# Fitting a nanobody to glutathione synthase

A leucine on one strand of the target, glutathione synthase from Chryseobacterium, offers a binder two kinds of contact: a greasy side chain to lean against and a backbone open to hydrogen bonds. Near it lie a valine, a tyrosine and a group of glutamates. Every structure and binding effect described here is computed, and nothing has been measured.

Target sequence: MLNKNFTKAEFVLNNENQYQLEYSIEEIGQGSNLTIERKKENGEFETIQAIITRLNDRIFIKWSEPFDGRLIFEN

Starting nanobody: EVQLVESGGGLVQPGGSLTLSCAASGFTVSDYPMAWYRQAPGKKRELVAYILISGRLIYMKSVKGRFTISRDNAKNSVYLQMNSLRAEDTAVYYCAAQFLELRRLYWGQGTLVTVSS

Co-folded model of the target and the binder:
Amino acid sequence: MLNKNFTKAEFVLNNENQYQLEYSIEEIGQGSNLTIERKKENGEFETIQAIITRLNDRIFIKWSEPFDGRLIFEN
Amino acid sequence: EVQLVESGGGLVQPGGSLTLSCAASGFTVSDYPMAWYRQAPGKKRELVAYILISGRLIYMKSVKGRFTISRDNAKNSVYLQMNSLRAEDTAVYYCAAQFLELRRLYWGQGTLVTVSS
């Protein structure tokens, strides 16, 4: 299992005015076992159920607000 | 007042290159995701490229490898370097700033790029 940290600085607004992260399959694999963890104020990580969508070779992760966290995935 | 002013558009031959500039005022470009969009005649406006607050770059598939977005914090400006231009790149190009906490985008007036022999 691999992980990739991210911060609020990785978020953008999409065409539907939703907050999202965007990654390629090249970066994080096919995304079939992708786990999204949010970093809490105390520094611990918690698993969240973000909306994950796929289009071509891109993977989109949507949430109600920007946050610091990490992806856990298989290459 | 938040303002974005695009420049650098013009007529260029297929295979040519062009650099677009976006001068920002009323905010600091490095504090917000910045993007270029384009709108061809009769088409919906579409995203071309982002530069995220982190500095990470994201491109639409059809321009990846040909276009480069960049940011110059000293000039408070964002650029789009366009190489290997094609007829389908003809569009009005818009610079945008994403104010994430407000769920709001600010746009410039656009600059026209025409790729034609």

Numbering runs sequentially along each chain, without an antibody scheme. Substitutions are always in the binder, whose recognition loops are CDR1, CDR2 and CDR3. Each variant is built from and compared with the working design, the best so far.

## The surface around target V12 and L13

Problem: Binder I53 in CDR2 rests on target A9. In CDR3, Q98 touches target L13 and hydrogen-bonds to its backbone, while L100 covers target F11, V12, L13 and Y19. What do I53A, Q98V and L100W do together?

Solution: The calculation strongly disfavors them and finds no reliable binding pose. Valine cannot make a side-chain hydrogen bond, and tryptophan may crowd the leucine's space.

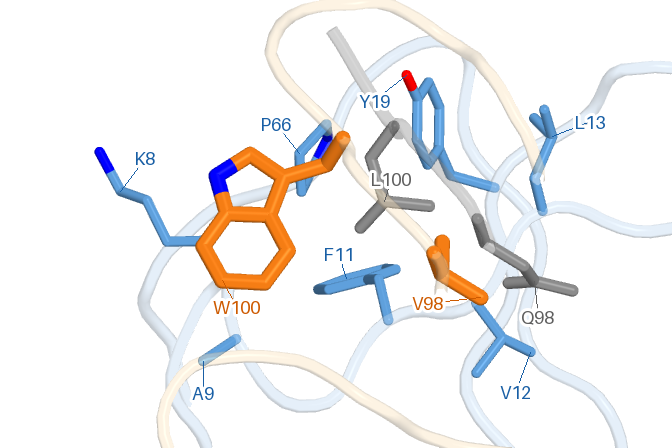
L100W and Q98V near target F11, V12, L13 and Y19, with old side chains gray, new ones orange and target residues blue. The close-ups each come from a single predicted structure, whose polar contacts are dashed; the text goes by what most predictions agree on, which may be fewer bonds.

Problem: Binder L52 in CDR2 lies against target E10 and V12, and Q98 bonds to the target L13 backbone. How do the aromatic substitutions L52F and Q98W fare?

Solution: This variant is heavily disfavored, and its placement is uncertain. The rings may be too bulky to sit against the strand.

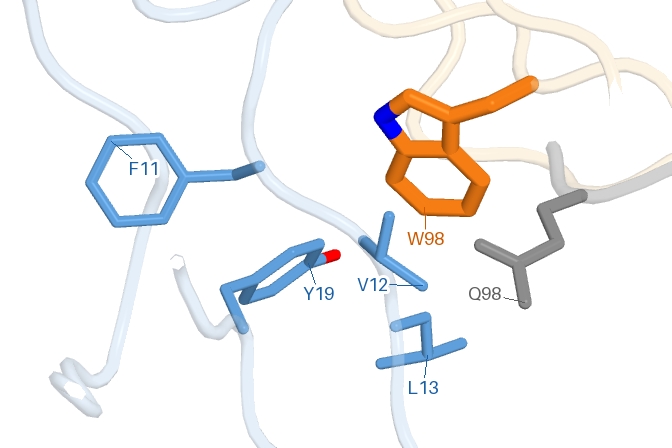
Q98W beside target F11, V12, L13 and Y19.

Problem: Binder S54 hydrogen-bonds to target A9 and E10, L100 fills the hydrophobic patch, and R103 lies on target Y19 while bonding to the backbones of N17 and S64. What follows from S54Y, L100F and R103W?

Solution: The combination is disfavored by a wide margin. No dependable pose emerges, plausibly because large rings disrupt both polar contacts and packing.

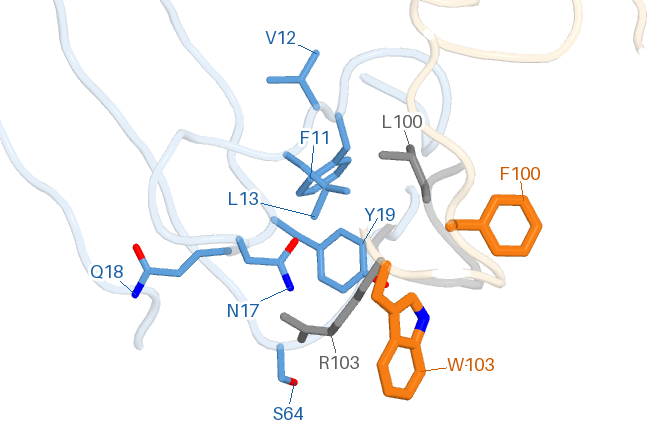
R103W and L100F, overlaid on the earlier pose, near target L13, N17, Y19 and S64.

Problem: L52H puts a more polar ring where leucine meets target E10 and V12. What happens when it accompanies Q98W, which replaces the glutamine at target L13?

Solution: Again the calculation strongly disfavors the pair, leaving the geometry unresolved. Q98W is a shared suspect, although both rings tried at binder position 52 could also be harmful.

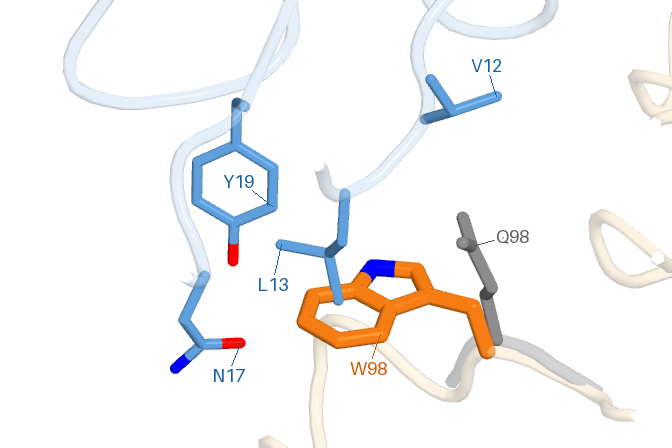
Q98W, overlaid on the earlier pose, with target V12, L13, N17 and Y19.

## CDR2 and the neighboring hydrophobic patch

Problem: Binder L52 contacts target E10 and V12, S54 bonds to target A9 and E10, and I58 leans on target E22. How are L52I, S54T and I58N received?

Solution: They are disfavored. Binder N58 gains a hydrogen bond to target R58, but I52 loses target V12 and T54 only grazes target E10. Binder Y50 also trades its bond to the target L13 backbone for one to E22. Branching close to the backbone at positions 52 and 54 may shift the loop, costing more than the new bonds return.

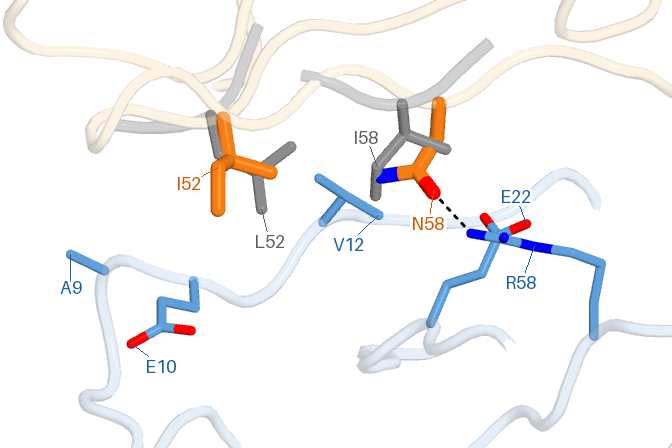
L52I and I58N among target A9, E10, V12, E22 and R58.

Problem: S54G removes the hydroxyl that meets target E10, L100F enlarges the residue on the hydrophobic patch, and L105R replaces a leucine touching target L13. What is the effect?

Solution: The variant is sharply disfavored and has no trustworthy pose. Glycine may loosen CDR2, while added bulk and charge may suit the nonpolar surface poorly.

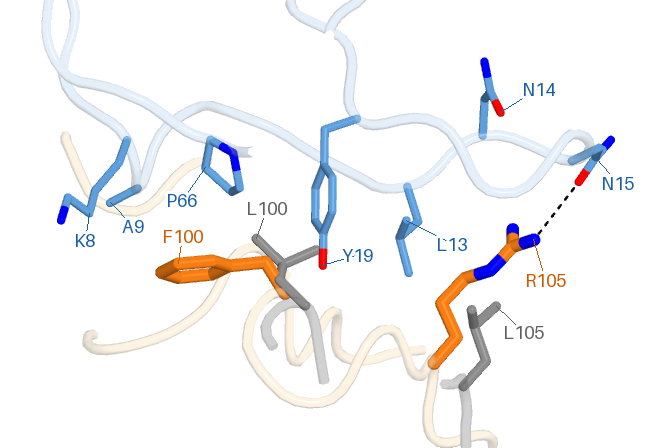
L100F and L105R near target L13, N14, N15 and Y19.

Problem: Binder I53 touches target A9, I58 touches target E22, and L100 spans target F11 to L13 and Y19. How do I53V, I58H and L100I compare?

Solution: The calculation disfavors them strongly and cannot place the binder with confidence. Isoleucine matches leucine in size, so shape may matter at position 100, but either CDR2 substitution could be responsible.

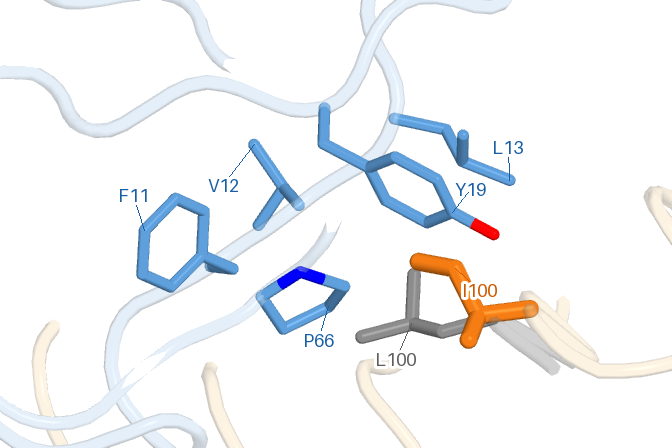
L100I, overlaid on the earlier pose, against target F11, V12, L13, Y19 and P66.

Problem: Binder S54 and Q98 bond to the target backbone, at A9 and L13 respectively. What comes of S54P and Q98F?

Solution: This pair is heavily disfavored, with no settled arrangement. Proline lacks a backbone NH and phenylalanine lacks a polar tip, so lost hydrogen bonds are a reasonable explanation.

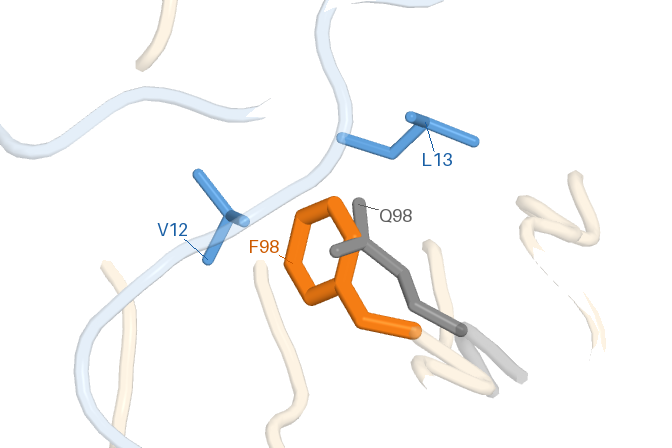
Q98F next to target V12 and L13.

Problem: Binder Y50 in CDR2 covers target V12 and bonds to the L13 backbone, and binder L100 touches both residues too. Do Y50R and L100F help?

Solution: They are strongly disfavored, and the pose is unreliable. Arginine probably replaces tyrosine's packing poorly. Every variant with L100F has fared badly, though none tests it alone.

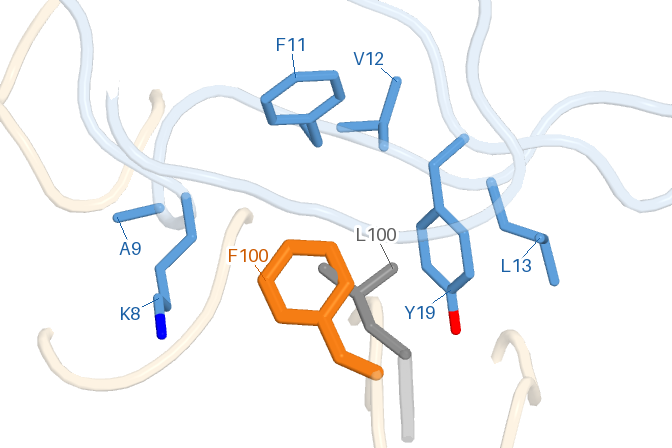
L100F with target F11, V12, L13 and Y19.

Problem: Binder R56 forms salt bridges with target E10 and E27, Y50 bonds to target L13, and R103 bonds to target N17 and S64. What about Y50H, R56K and R103L?

Solution: By a large margin, the calculation disfavors them, and it yields no convincing complex. Lysine keeps the charge but may not span the glutamates as arginine's broad tip does. The other substitutions may forfeit bonds to the target backbone.

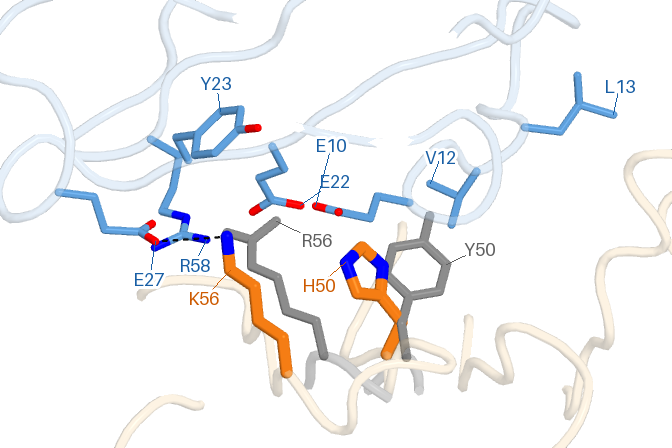
R56K and Y50H near target E10, V12, L13, E22 and E27.

## CDR3 near target N17, and CDR1

Problem: Q98N shortens the amide at target L13, R103H changes the residue contacting target N17, Y19 and S64, and L105T trims another neighbor of target L13. Where does this variant land?

Solution: It is favored by the calculation and becomes the working design. Binder N98 keeps the glutamine's contacts, H103 nestles against target L13, N17 and Y19 with hydrogen bonds to N17, and T105 makes only glancing contact. Binder framework residue R45 gains a bond to target N15, although L52 loses target V12 and S54 loses target A9. Compact side chains may let CDR3 sit closer, but the credit belongs to the set.

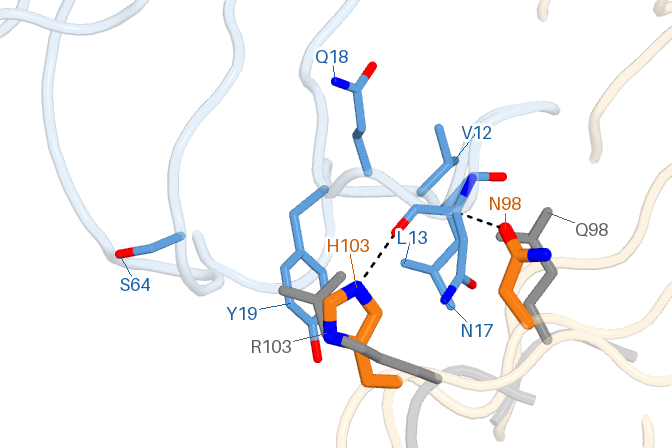
R103H and Q98N beside target L13, N17, Y19 and S64.

Problem: Binder F99 only brushes target L13, and R104 only brushes target L13 and N17. What do F99Y and R104K change?

Solution: The calculation is essentially indifferent, so neither is kept. Both new side chains remain peripheral. Binder P33 and L52 gain contact with target V12 while L100 loses target F11, changes that may offset each other.

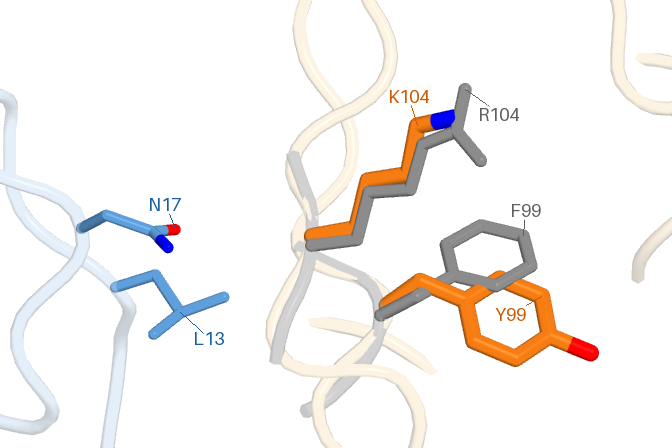
R104K and F99Y near target L13 and N17.

Problem: Binder Y32 in CDR1 has no steady contact with the target. What results from pairing Y32N with R104K, at the fringe of target L13 and N17?

Solution: The calculation favors this pair, and both enter the working design. N32 still has no steady partner and K104 stays marginal, so their own contacts do not explain the gain. Elsewhere, binder P33 and L52 pick up target V12, and S54 recovers its backbone bond to target A9. The contrast with the previous variant suggests an indirect effect of Y32N, but F99Y is also absent here.

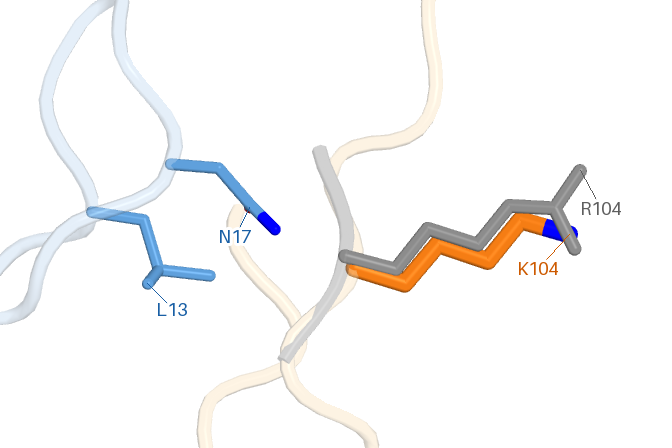
R104K alongside target L13 and N17.

Problem: Binder N98 bonds to target L13, H103 lies against target L13, N17 and Y19, and K104 skims the same area. How do N98R, H103R and K104R perform?

Solution: The arginines are strongly disfavored, and no credible pose remains. Positions 103 and 104 simply revert to residues that allowed a pose earlier, which casts suspicion on the length and charge of binder R98.

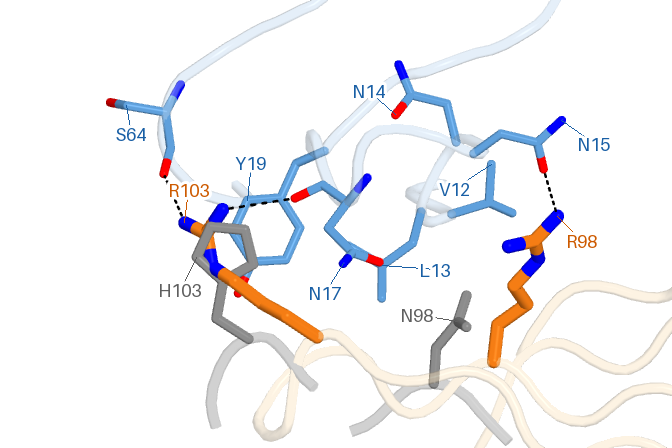
H103R and N98R among target L13, N15, N17 and Y19.

## The strand edge and the acidic patch

Problem: Binder Y50 and N98 both bond to the target L13 backbone, and Y50 also covers target V12. What happens with Y50E and N98G?

Solution: The variant is greatly disfavored and cannot be placed reliably. It probably gives up those bonds while bringing negative charge toward an already acidic surface.

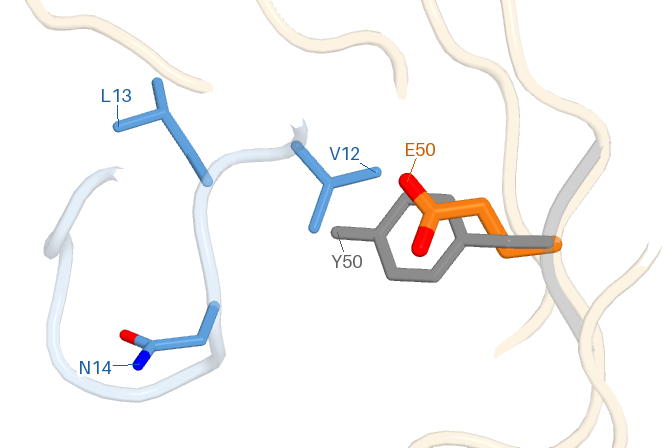
Y50E, overlaid on the earlier pose, by target V12, L13 and N14.

Problem: Binder L52 sits on target E10 and V12, and R56 pairs with target E10 and E27, close to the like-charged target R58. Are L52N and R56M useful?

Solution: The calculation heavily disfavors them, with no clear docking geometry. Methionine would remove any repulsion from target R58, but losing the salt bridges and the leucine's nonpolar contact likely costs more.

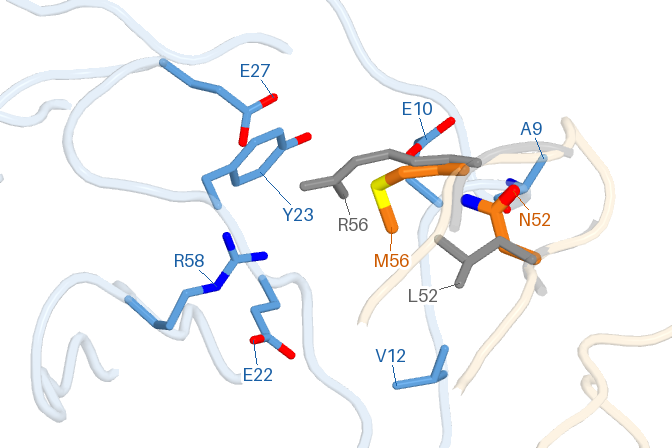
R56M and L52N, overlaid on the earlier pose, near target E10, V12, E27 and R58.

Problem: Y50W enlarges the ring on target V12, I58D replaces the isoleucine on target E22, and H103Y enlarges the ring amid target L13, N17 and Y19. What is the verdict?

Solution: This set is sharply disfavored, and its pose is in doubt. Aspartate may repel target E22, and the larger rings may not fit.

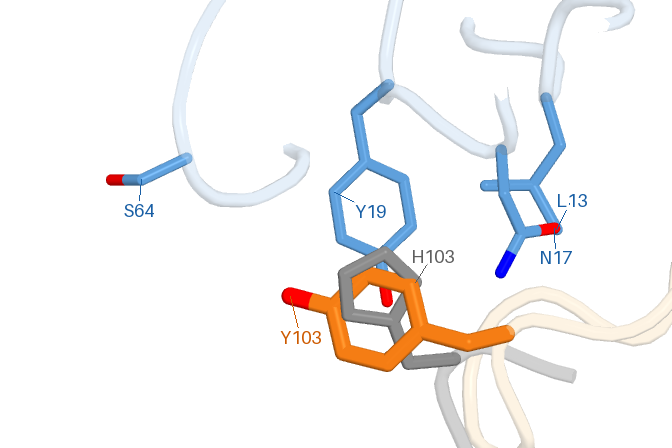
H103Y with target L13, N17, Y19 and S64.

Problem: Binder Y50 meets target V12 and the L13 backbone, while L100 now reaches target F11, V12, L13, Y19 and P66. How do Y50L and L100W fare?

Solution: They are strongly disfavored by the calculation. Binder L50 still touches target V12 but lacks the hydrogen bond. W100 retains target F11, Y19 and P66, yet loses V12, L13 and the backbone bond to Y19. New bonds form from binder I53 to target A9 and from H103 to target Y19, but binder Y37 and R45 release target N15. Hydrophobicity alone seems unable to replace a close fit along the strand.

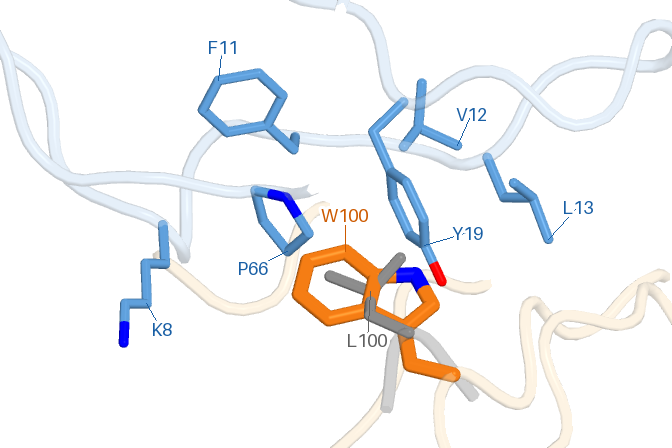
L100W near target F11, V12, L13, Y19 and P66.

## The whole interface

The best design overall carries Y32N, Q98N, R103H, R104K and L105T. The calculation favors it strongly over the starting nanobody and models its interface with confidence.

Final sequence: EVQLVESGGGLVQPGGSLTLSCAASGFTVSDNPMAWYRQAPGKKRELVAYILISGRLIYMKSVKGRFTISRDNAKNSVYLQMNSLRAEDTAVYYCAANFLELHKTYWGQGTLVTVSS

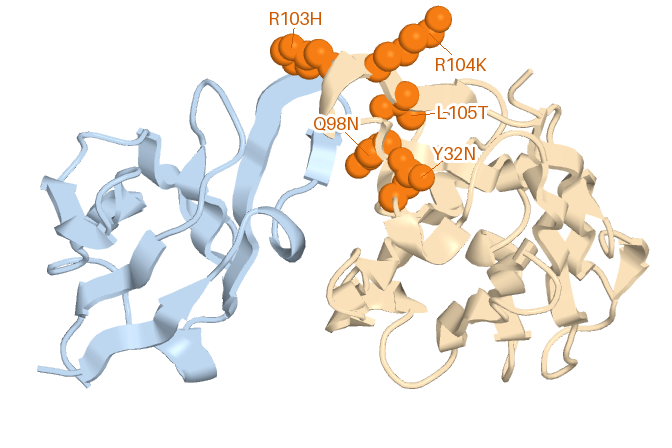
The final complex, with the target pale blue, the binder pale orange and side chains that differ from the start as orange spheres.

Because every variant combines substitutions, preferences at single positions are inferences. Along the target strand, the predictions favor binder side chains that both pack and bond to the L13 backbone: tyrosine at 50 and an amide at 98. They also favor leucine at 100 on the hydrophobic patch and a compact histidine at 103 against target L13, N17 and Y19.

On the acidic side, the predictions favor binder arginine at 56 for target E10 and E27, supported by serine at 54, leucine at 52 and isoleucines at 53 and 58. Binder P33 on target V12, with Y37 and R45 on target N15, completes the modelled interface.

For predicted binding, the things to avoid are bulky rings at binder positions 52, 98 and 100, replacement of Y50 or R56, and new charges against target V12 and L13. The favored variants leave the central tyrosine, leucine and arginine in place and use smaller polar side chains around them.